A phenylalanine on a helix of the target, NinB protein, is the landmark of this site, with several residues of the starting nanobody gathered around its ring. The structures and the effects on binding described here all come from computation rather than experiment.

Target sequence: MEATIIKKDGKATMDKDFNFMLSLLRNGEYTLTIKRKTKPRTLDQNALMWMWFRCVGGALREFTGEAYWSTKEGVETIHDLYCKKFLTKMVITPKGERTELARGTKGLSTMEMSHFLDAVKTDIMTEYGIQLPLPTDQYYSAFAAEYETKY

Starting nanobody, numbered sequentially rather than by an antibody scheme: QVQLQESGGGLVQAGGSLRLSCTVSGRSFVRISMGWFRQAAGKGREFVAAMRWSDGSTYHTDSVKGRFTISKDSAKNTMYLQMNSLKPEDTAVYYCAHIFLLSSNPDDQVAVNWGQGTQVTVSS

Predicted complex (target, then binder):
């Protein structure tokens, strides 16, 4: 049997009643183990990225009054703008001209995606005052419930 | 919602000066950089100048650099465009706007919220 302990500002709460849990046990010796709750083995960086961009889209919708920013198309625009900002590379056209080409996120390694997500998080906090949570942050579950795919 | 209202346009002689104002109303937890665009008759809107919210740095398109100055008065929620040494080519409707992902490249500016515009006419 398991329960989650949340300790915030020096105060601890549990999601289950401890005495009720004990009442379910047979007579005997038991080991009580308290471990720091770990994140999932694999962070789904792509899902996190899209939740962040939906949050930005919602903020832009609230700011502008324009419903576009919270649509699938609007959120994809935000993604493409950040790819242009942080994933641009120089290429040479068949005519020998130097030009910039924005990469997409599909081809990124885990390390490249981590750097991209760090850059996006920092930029959005610095430029717009929006704090984008990581899965380890205390408000992540409420954030994920709001900004998971809702199209 | 956050709303924008321009003022201060009018008719001015070439070589003259004019100051545009953009007053911000409404509230948001989000802060977005602001700037000015203009649209001459028969042309698209073009970027003029902007101020980055986070550090106050300013950007100007080449044709107005050294002549136009963007500034703000935070106490009045107002952004200004001081336009000096005006030329007939500066004749346009001037719009204030919020700019998402402010860029140093004038062609890459993404305006997300607009005012109604104010006419500036520079006579020769």
């Amino acid at each position: 049997m398991e329960a989650t302990i949340i300790k915030k500002d020096g105060k601890a709460t549990m999601d289950k009643d401890f005495n009720f849990m004990l009442s379910l046990l047979r007579n005997g010796e038991y080991t009580l183990t308290i471990k720091r709750k770990t994140k999932p083995r694999t962070l789904d960086q792509n899902a996190l990225m899209w939740m962040w961009f939906r949050c930005v889209g919602g903020a832009l919708r609230e700011f502008t009054g324009e419903a576009y920013w919270s649509t699938k198309e609007g959120v994809e625009t935000i993604h493409d703008l950040y790819c242009k900002k942080f994933l641009t590379k120089m290429v040479i056209t068949p005519k020998g001209e130097r030009t910039e080409l924005a990469r997409g996120t599909k081809g990124l390694s885990t390390m490249e995606m981590s750097h991209f997500l760090d850059a996006v998080k920092t930029d959005i906090m610095t430029e717009y005052g929006i704090q984008l949570p990581l899965p380890t942050d205390q408000y992540y579950s409420a954030f994920a419930a709001e900004y998971e795919t809702k199209y | 919602q956050v709303q924008l209202q321009e003022s201060g346009g009018g008719l001015v002689q070439a070589g003259g000066s004019l100051r545009l104002s953009c007053t911000v109303s409404g509230r948001s937890f989000v802060r977005i950089s602001m700037g000015w665009f203009r649209q001459a008759a028969g042309k698209g809107r073009e970027f003029v100048a902007a101020m980055r919210w986070s550090d106050g740095s300013t950007y100007h398109t080449d044709s107005v650099k050294g002549r136009f100055t963007i500034s703000k008065d935070s106490a009045k929620n107002t952004m200004y465009l001081q336009m000096n040494s005006l030329k007939p080519e500066d004749t346009a409707v001037y719009y204030c706007a919020h700019i998402f992902l402010l860029s140093s490249n004038p062609d890459d500016q993404v305006a997300v919220n607009w005012g109604q515009g104010t006419q500036v006419t520079v006579s020769s």

The landmark is target Phe63, which the nanobody meets with its N-terminus, CDR1 and CDR3. CDR3 also covers a largely hydrophobic target surface that includes Leu60, Trp69, Leu81, Tyr82 and Tyr128, while CDR2 faces target Thr126 and Glu127. Each trial edits the nanobody and is compared with the current lead, initially this starting design.

Trial 1 changes Ser54 to Asn in CDR2 and Leu101 to Phe in CDR3, and ranks worse. Ser54 hydrogen-bonds to target Glu127, whereas Asn only grazes target Thr126. Leu101 lies against target Leu81 and Tyr82, with a backbone hydrogen bond to Tyr128; Phe trades these for a backbone bond to Lys85 as the nanobody shifts. Either loss could be responsible.

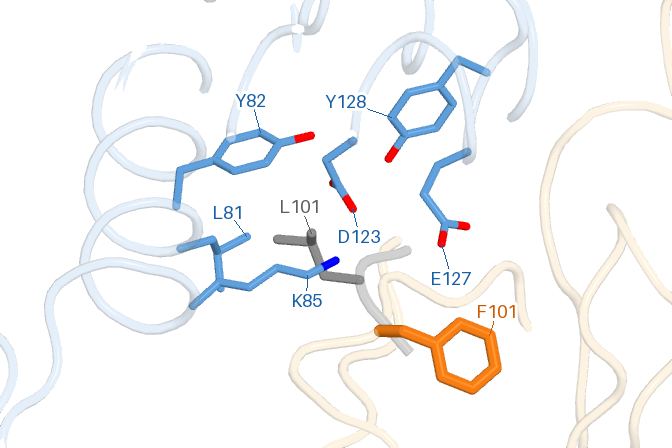
Leu101 to Phe near target Leu81, Tyr82 and Lys85, with the old side chain gray, the new one orange and target residues blue. These views use one predicted model apiece and draw its polar contacts as dashes; some don't hold up in repeat predictions, and the text doesn't count them.

Trial 2 makes two CDR3 edits, His98 to Leu and Phe100 to Tyr, and ranks far worse. His98 rests on target Phe63, and Phe100 nestles among target Val56, Leu60, Ile78, Leu81, Tyr82 and Tyr128. The variant cannot be placed reliably. A hydroxyl may be costly in such greasy surroundings, though Leu98 could also contribute.

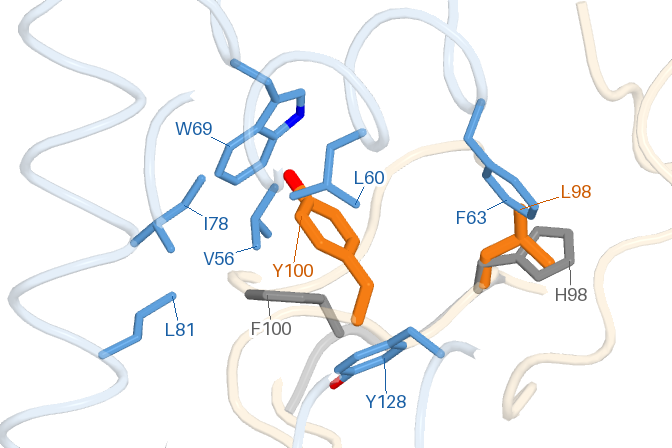
Phe100 to Tyr and His98 to Leu, overlaid on the earlier pose near target Leu60, Phe63 and Tyr128.

Trial 3, Phe100 to Asn with Val110 to Pro, both in CDR3, also ranks far worse. No dependable binding arrangement emerges. Asn puts a small polar group where a ring fills the hydrophobic pocket, and Pro may distort the loop where Val110 touches target Leu81.

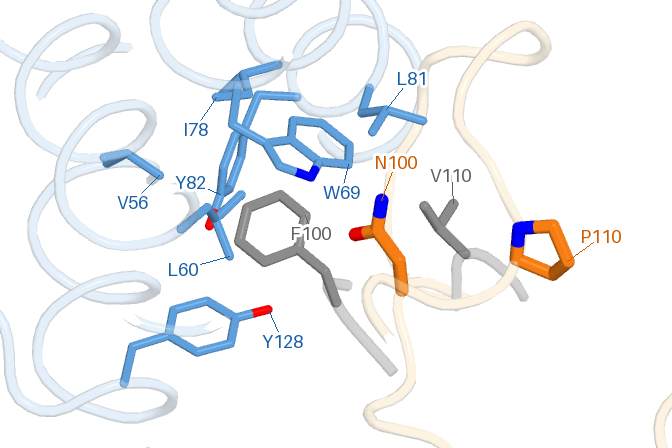
Phe100 to Asn and Val110 to Pro, overlaid on the earlier pose near target Leu81, Tyr82 and Tyr128.

In trial 4, Val112 to His in CDR3 ranks far worse on its own. Val112 sits against target Thr64 and Trp69, and with His the complex becomes uncertain. A polar ring seems a poor substitute for an aliphatic side chain here.

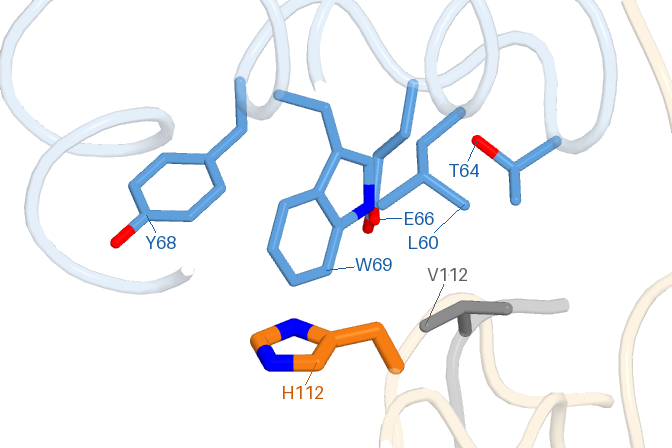
Val112 to His beside target Thr64 and Trp69.

Trial 5 tests His98 to Phe in CDR3, which ranks worse. Either ring contacts target Phe63, so the greater hydrophobicity brings no new partner. In CDR1, Arg31 gains contact with target Tyr128 and Val30 leaves target Ile130, changes that do not clearly explain the result.

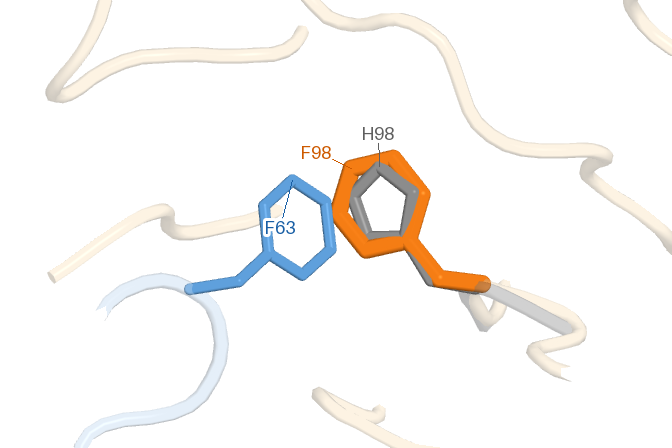
His98 to Phe beside target Phe63.

Trial 6 pairs Ser54 to Tyr in CDR2 with Leu101 to Glu in CDR3 and ranks far worse. The model finds no trustworthy placement. Tyr is much bulkier than the serine that bonds to target Glu127, and Glu brings a charge to a spot where leucine covers target Leu81 and Tyr82. Either could be disruptive.

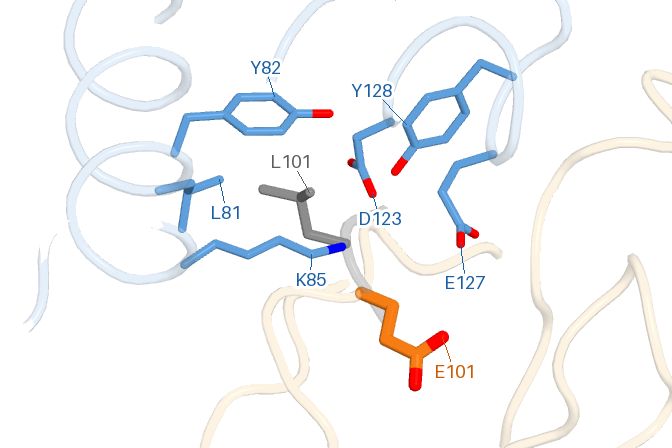
Leu101 to Glu near target Leu81, Tyr82 and Glu127.

With Phe100 to Trp and Val112 to Ile, both in CDR3, trial 7 ranks far worse. Both edits keep hydrophobic character and add bulk, yet the docking is unreliable. Trp may overfill the pocket by target Tyr82 and Tyr128, or Ile may fit badly against target Trp69.

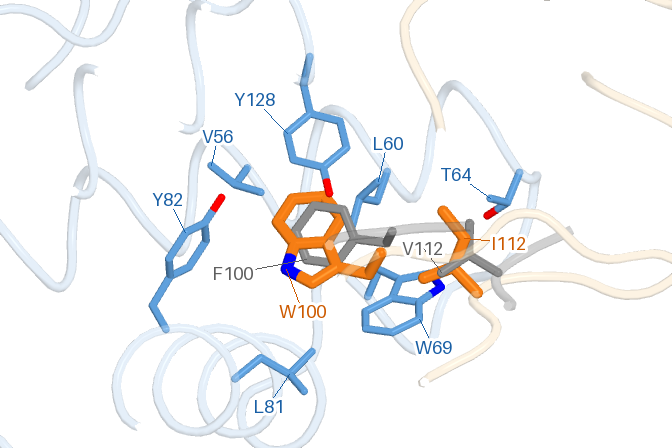
Phe100 to Trp and Val112 to Ile among target Leu60, Trp69, Tyr82 and Tyr128.

Trial 8, Trp53 to Ser in CDR2, ranks better and becomes the current lead. Trp merely leans on target Glu127, while Ser hydrogen-bonds to that residue's backbone. Arg31 in CDR1 gains a bond to the backbone of target Thr126 and contact with Tyr128, although Val30 leaves target Phe63. A small hydroxyl side chain probably suits this polar edge more than a large ring does.

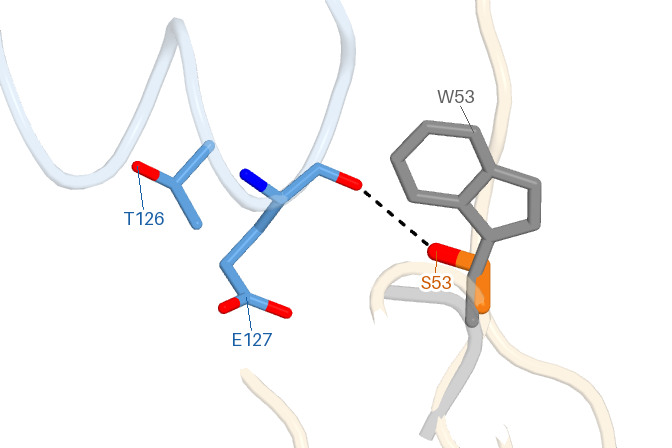
Trp53 to Ser beside target Thr126 and Glu127.

Trial 9 edits CDR1, Phe29 to Glu and Ile32 to Pro, and ranks worse. Position 29 only brushes target Tyr128 in either form, and Pro keeps Ile32's contact with target Phe63. Val30 returns to that ring, but Arg31 loses its recent gains at target Thr126 and Tyr128, suggesting a less favorable loop shape.

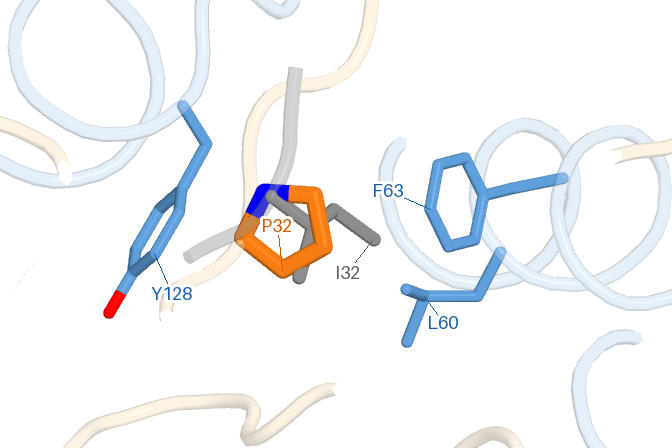
Ile32 to Pro near target Leu60, Phe63 and Tyr128.

Trial 10 combines Arg52 to Phe in CDR2 with Phe100 to Tyr in CDR3 and ranks far worse. The variant has no well-defined position on the target. Phe cannot reproduce Arg52's salt bridge to target Glu127, and Tyr again brings a hydroxyl to the hydrophobic pocket, so there are two plausible causes.

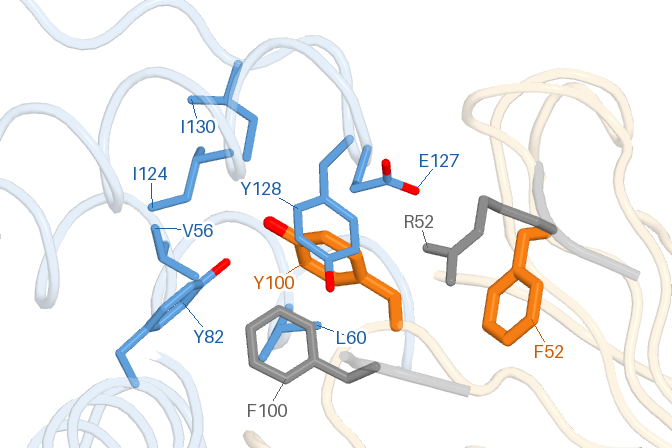
Phe100 to Tyr and Arg52 to Phe, overlaid on the earlier pose near target Tyr82, Glu127 and Tyr128.

Trial 11 makes the single CDR2 edit Arg52 to Glu, which ranks far worse. The salt-bridge partner of target Glu127 now carries the same negative charge, and repulsion is a likely reason that no convincing complex is predicted.

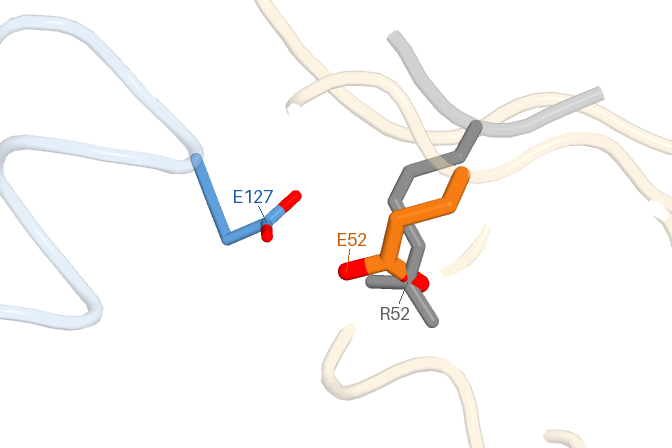
Arg52 to Glu beside target Glu127.

In trial 12, Arg52 to Thr in CDR2 with Val110 to Thr in CDR3 ranks worse. Thr52 hardly reaches target Glu127, while Thr110 retains valine's contact with target Leu81. Arg31 also slips off target Tyr128. The missing salt bridge is the likelier cost, though the edits are not separated.

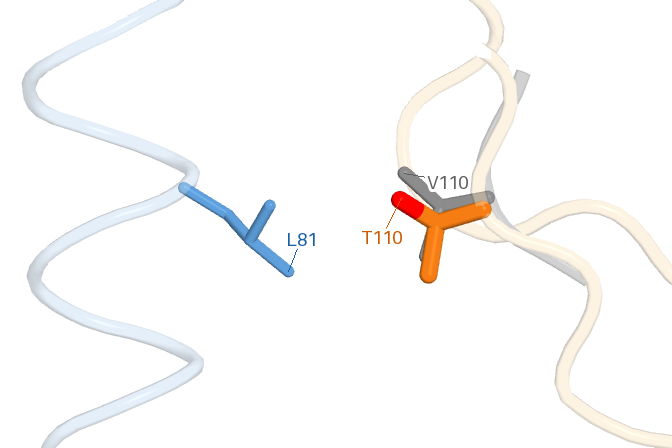
Val110 to Thr beside target Leu81.

Trial 13 changes Phe29 to Gln in CDR1 and Val112 to Leu in CDR3; it ranks far better and becomes the current lead, retaining Ser53. Gln29 gives up a marginal touch on target Tyr128. Leu112 keeps valine's contacts with target Thr64 and Trp69, reaches Leu60, and adds a backbone hydrogen bond to Trp69. The nanobody shifts, bringing Val2 and His98 against target Thr64 and Phe100 against target Lys85, while Gln1 lets go and Val2 loses its backbone bond to target Phe63. Leucine's longer reach is an attractive explanation, but Gln29 may share the credit.

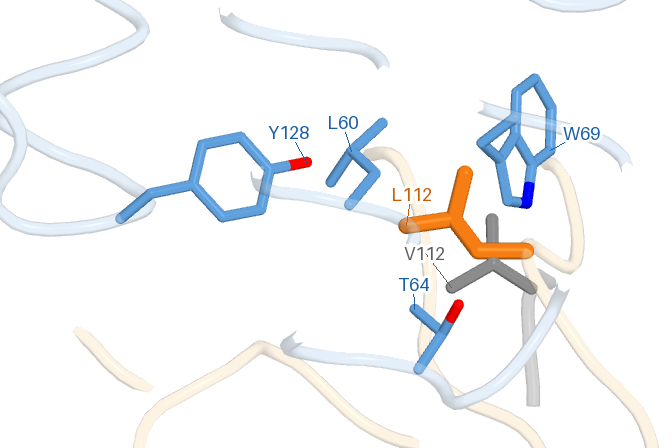
Val112 to Leu among target Leu60, Thr64 and Trp69.

Trial 14, Arg52 to Lys in CDR2, ranks worse. Lys keeps the salt bridge to target Glu127, and the nanobody's Ser33 and Ser54 even gain hydrogen bonds to it. The contacts do not explain the drop, but positive charge alone appears not to replace arginine's broad guanidinium group.

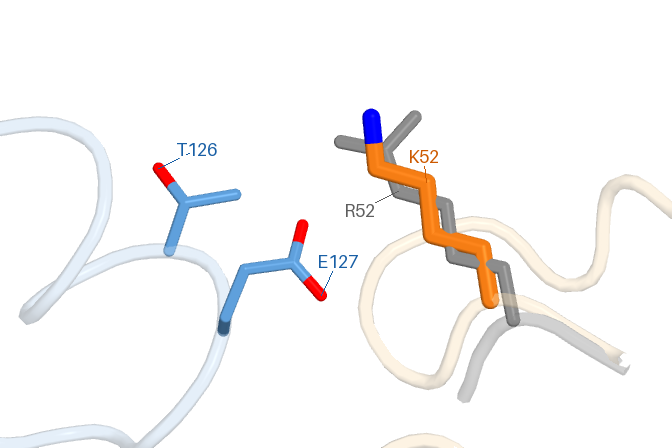
Arg52 to Lys beside target Thr126 and Glu127.

Trial 15 introduces Ile32 to Leu in CDR1 and Leu112 to Phe in CDR3, and ranks far worse. Leu32 adds target Leu60 to its contacts with Phe63 and Tyr128. Phe112 touches the same residues as leucine but loses the backbone bond to target Trp69. The nanobody shifts, and the contacts that Val2, His98 and Phe100 gained in trial 13 disappear. The ring may be too bulky, or the two new side chains may compete for room around target Leu60.

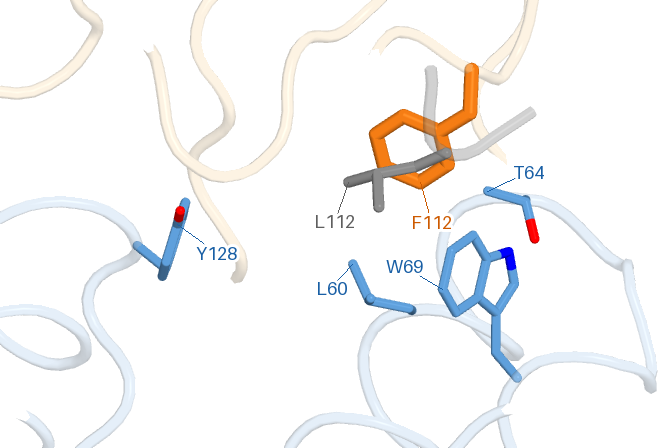
Leu112 to Phe among target Leu60, Thr64 and Trp69.

Leu102 to Glu in CDR3, the edit in trial 16, ranks worse. Leu102 lies along target Lys84 and Lys85, whereas Glu touches only Lys84 and forms no salt bridge. Leu112 also loses target Leu60. The lysines seem to serve here as a packing surface, through their hydrocarbon stems, more than as charges.

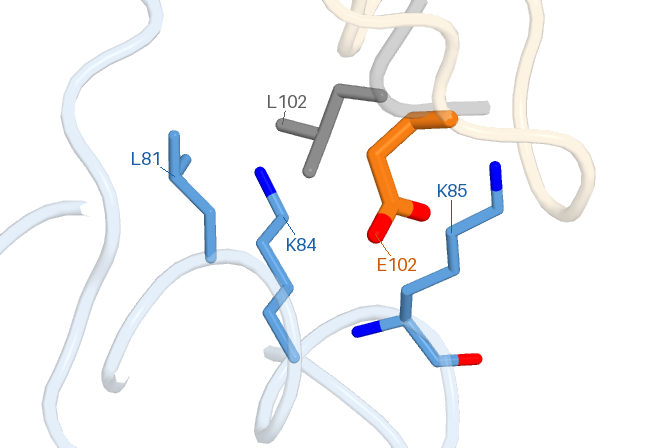
Leu102 to Glu beside target Lys84 and Lys85.

Trial 17 changes Asn113 to His in CDR3 and ranks far worse. Both side chains touch target Thr64 and Glu66, but His exchanges a hydrogen bond to the Thr64 backbone for one to Glu66, and neighboring Leu112 loses contact with Thr64. The bond from Asn may be what holds this end of the loop in place.

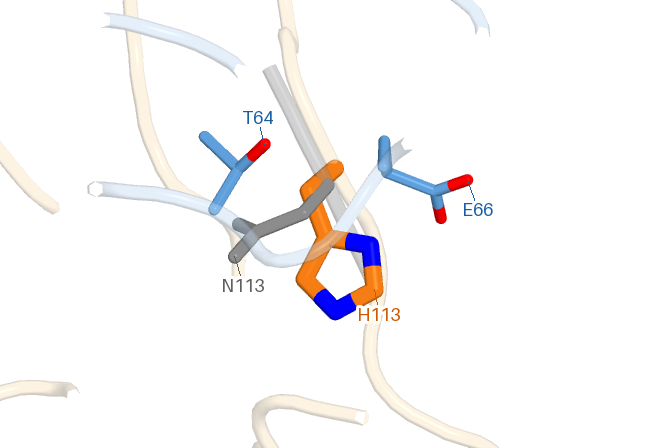
Asn113 to His beside target Thr64 and Glu66.

The best design overall comes from trial 13 and carries Phe29 to Gln, Trp53 to Ser and Val112 to Leu. It ranks far better than the start, and its interface is predicted with confidence.

Final sequence: QVQLQESGGGLVQAGGSLRLSCTVSGRSQVRISMGWFRQAAGKGREFVAAMRSSDGSTYHTDSVKGRFTISKDSAKNTMYLQMNSLKPEDTAVYYCAHIFLLSSNPDDQVALNWGQGTQVTVSS

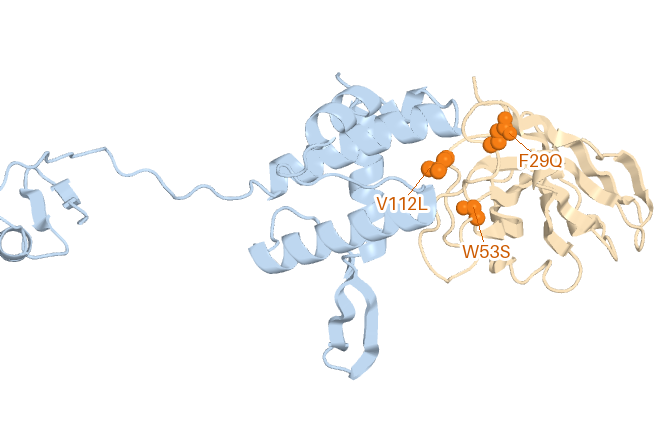
The whole final complex, with the target pale blue, the nanobody pale orange and side chains that differ from the start as orange spheres.

The predictions favor a binder whose CDR3 fits closely along the target's hydrophobic surface. They favor Leu112 against target Leu60, Thr64 and Trp69, with Asn113 bonding to the Thr64 backbone and His98 resting on Thr64. Phe100 and Val110 cover target Leu81, Phe100 also meets Tyr82, and Leu102 lies along target Lys84 and Lys85. Every variant replacing Phe100 ranks far worse, though each carries a second edit. The nanobody's Val2, Ser28 and Ile32 surround target Phe63, and Arg27 pairs with target Glu62.

At the polar edge, the predictions favor Arg52 opposite target Glu127 and a small serine at 53, although that serine's hydrogen bond is not a steady feature of the final model. They disfavor acids at nanobody positions 52 and 102, lysine at 52, phenylalanine at 98, and histidine at 112 or 113. Extra bulk at 100, or a ring at 112, also looks risky, and an added hydrogen bond is no guarantee of tighter predicted binding.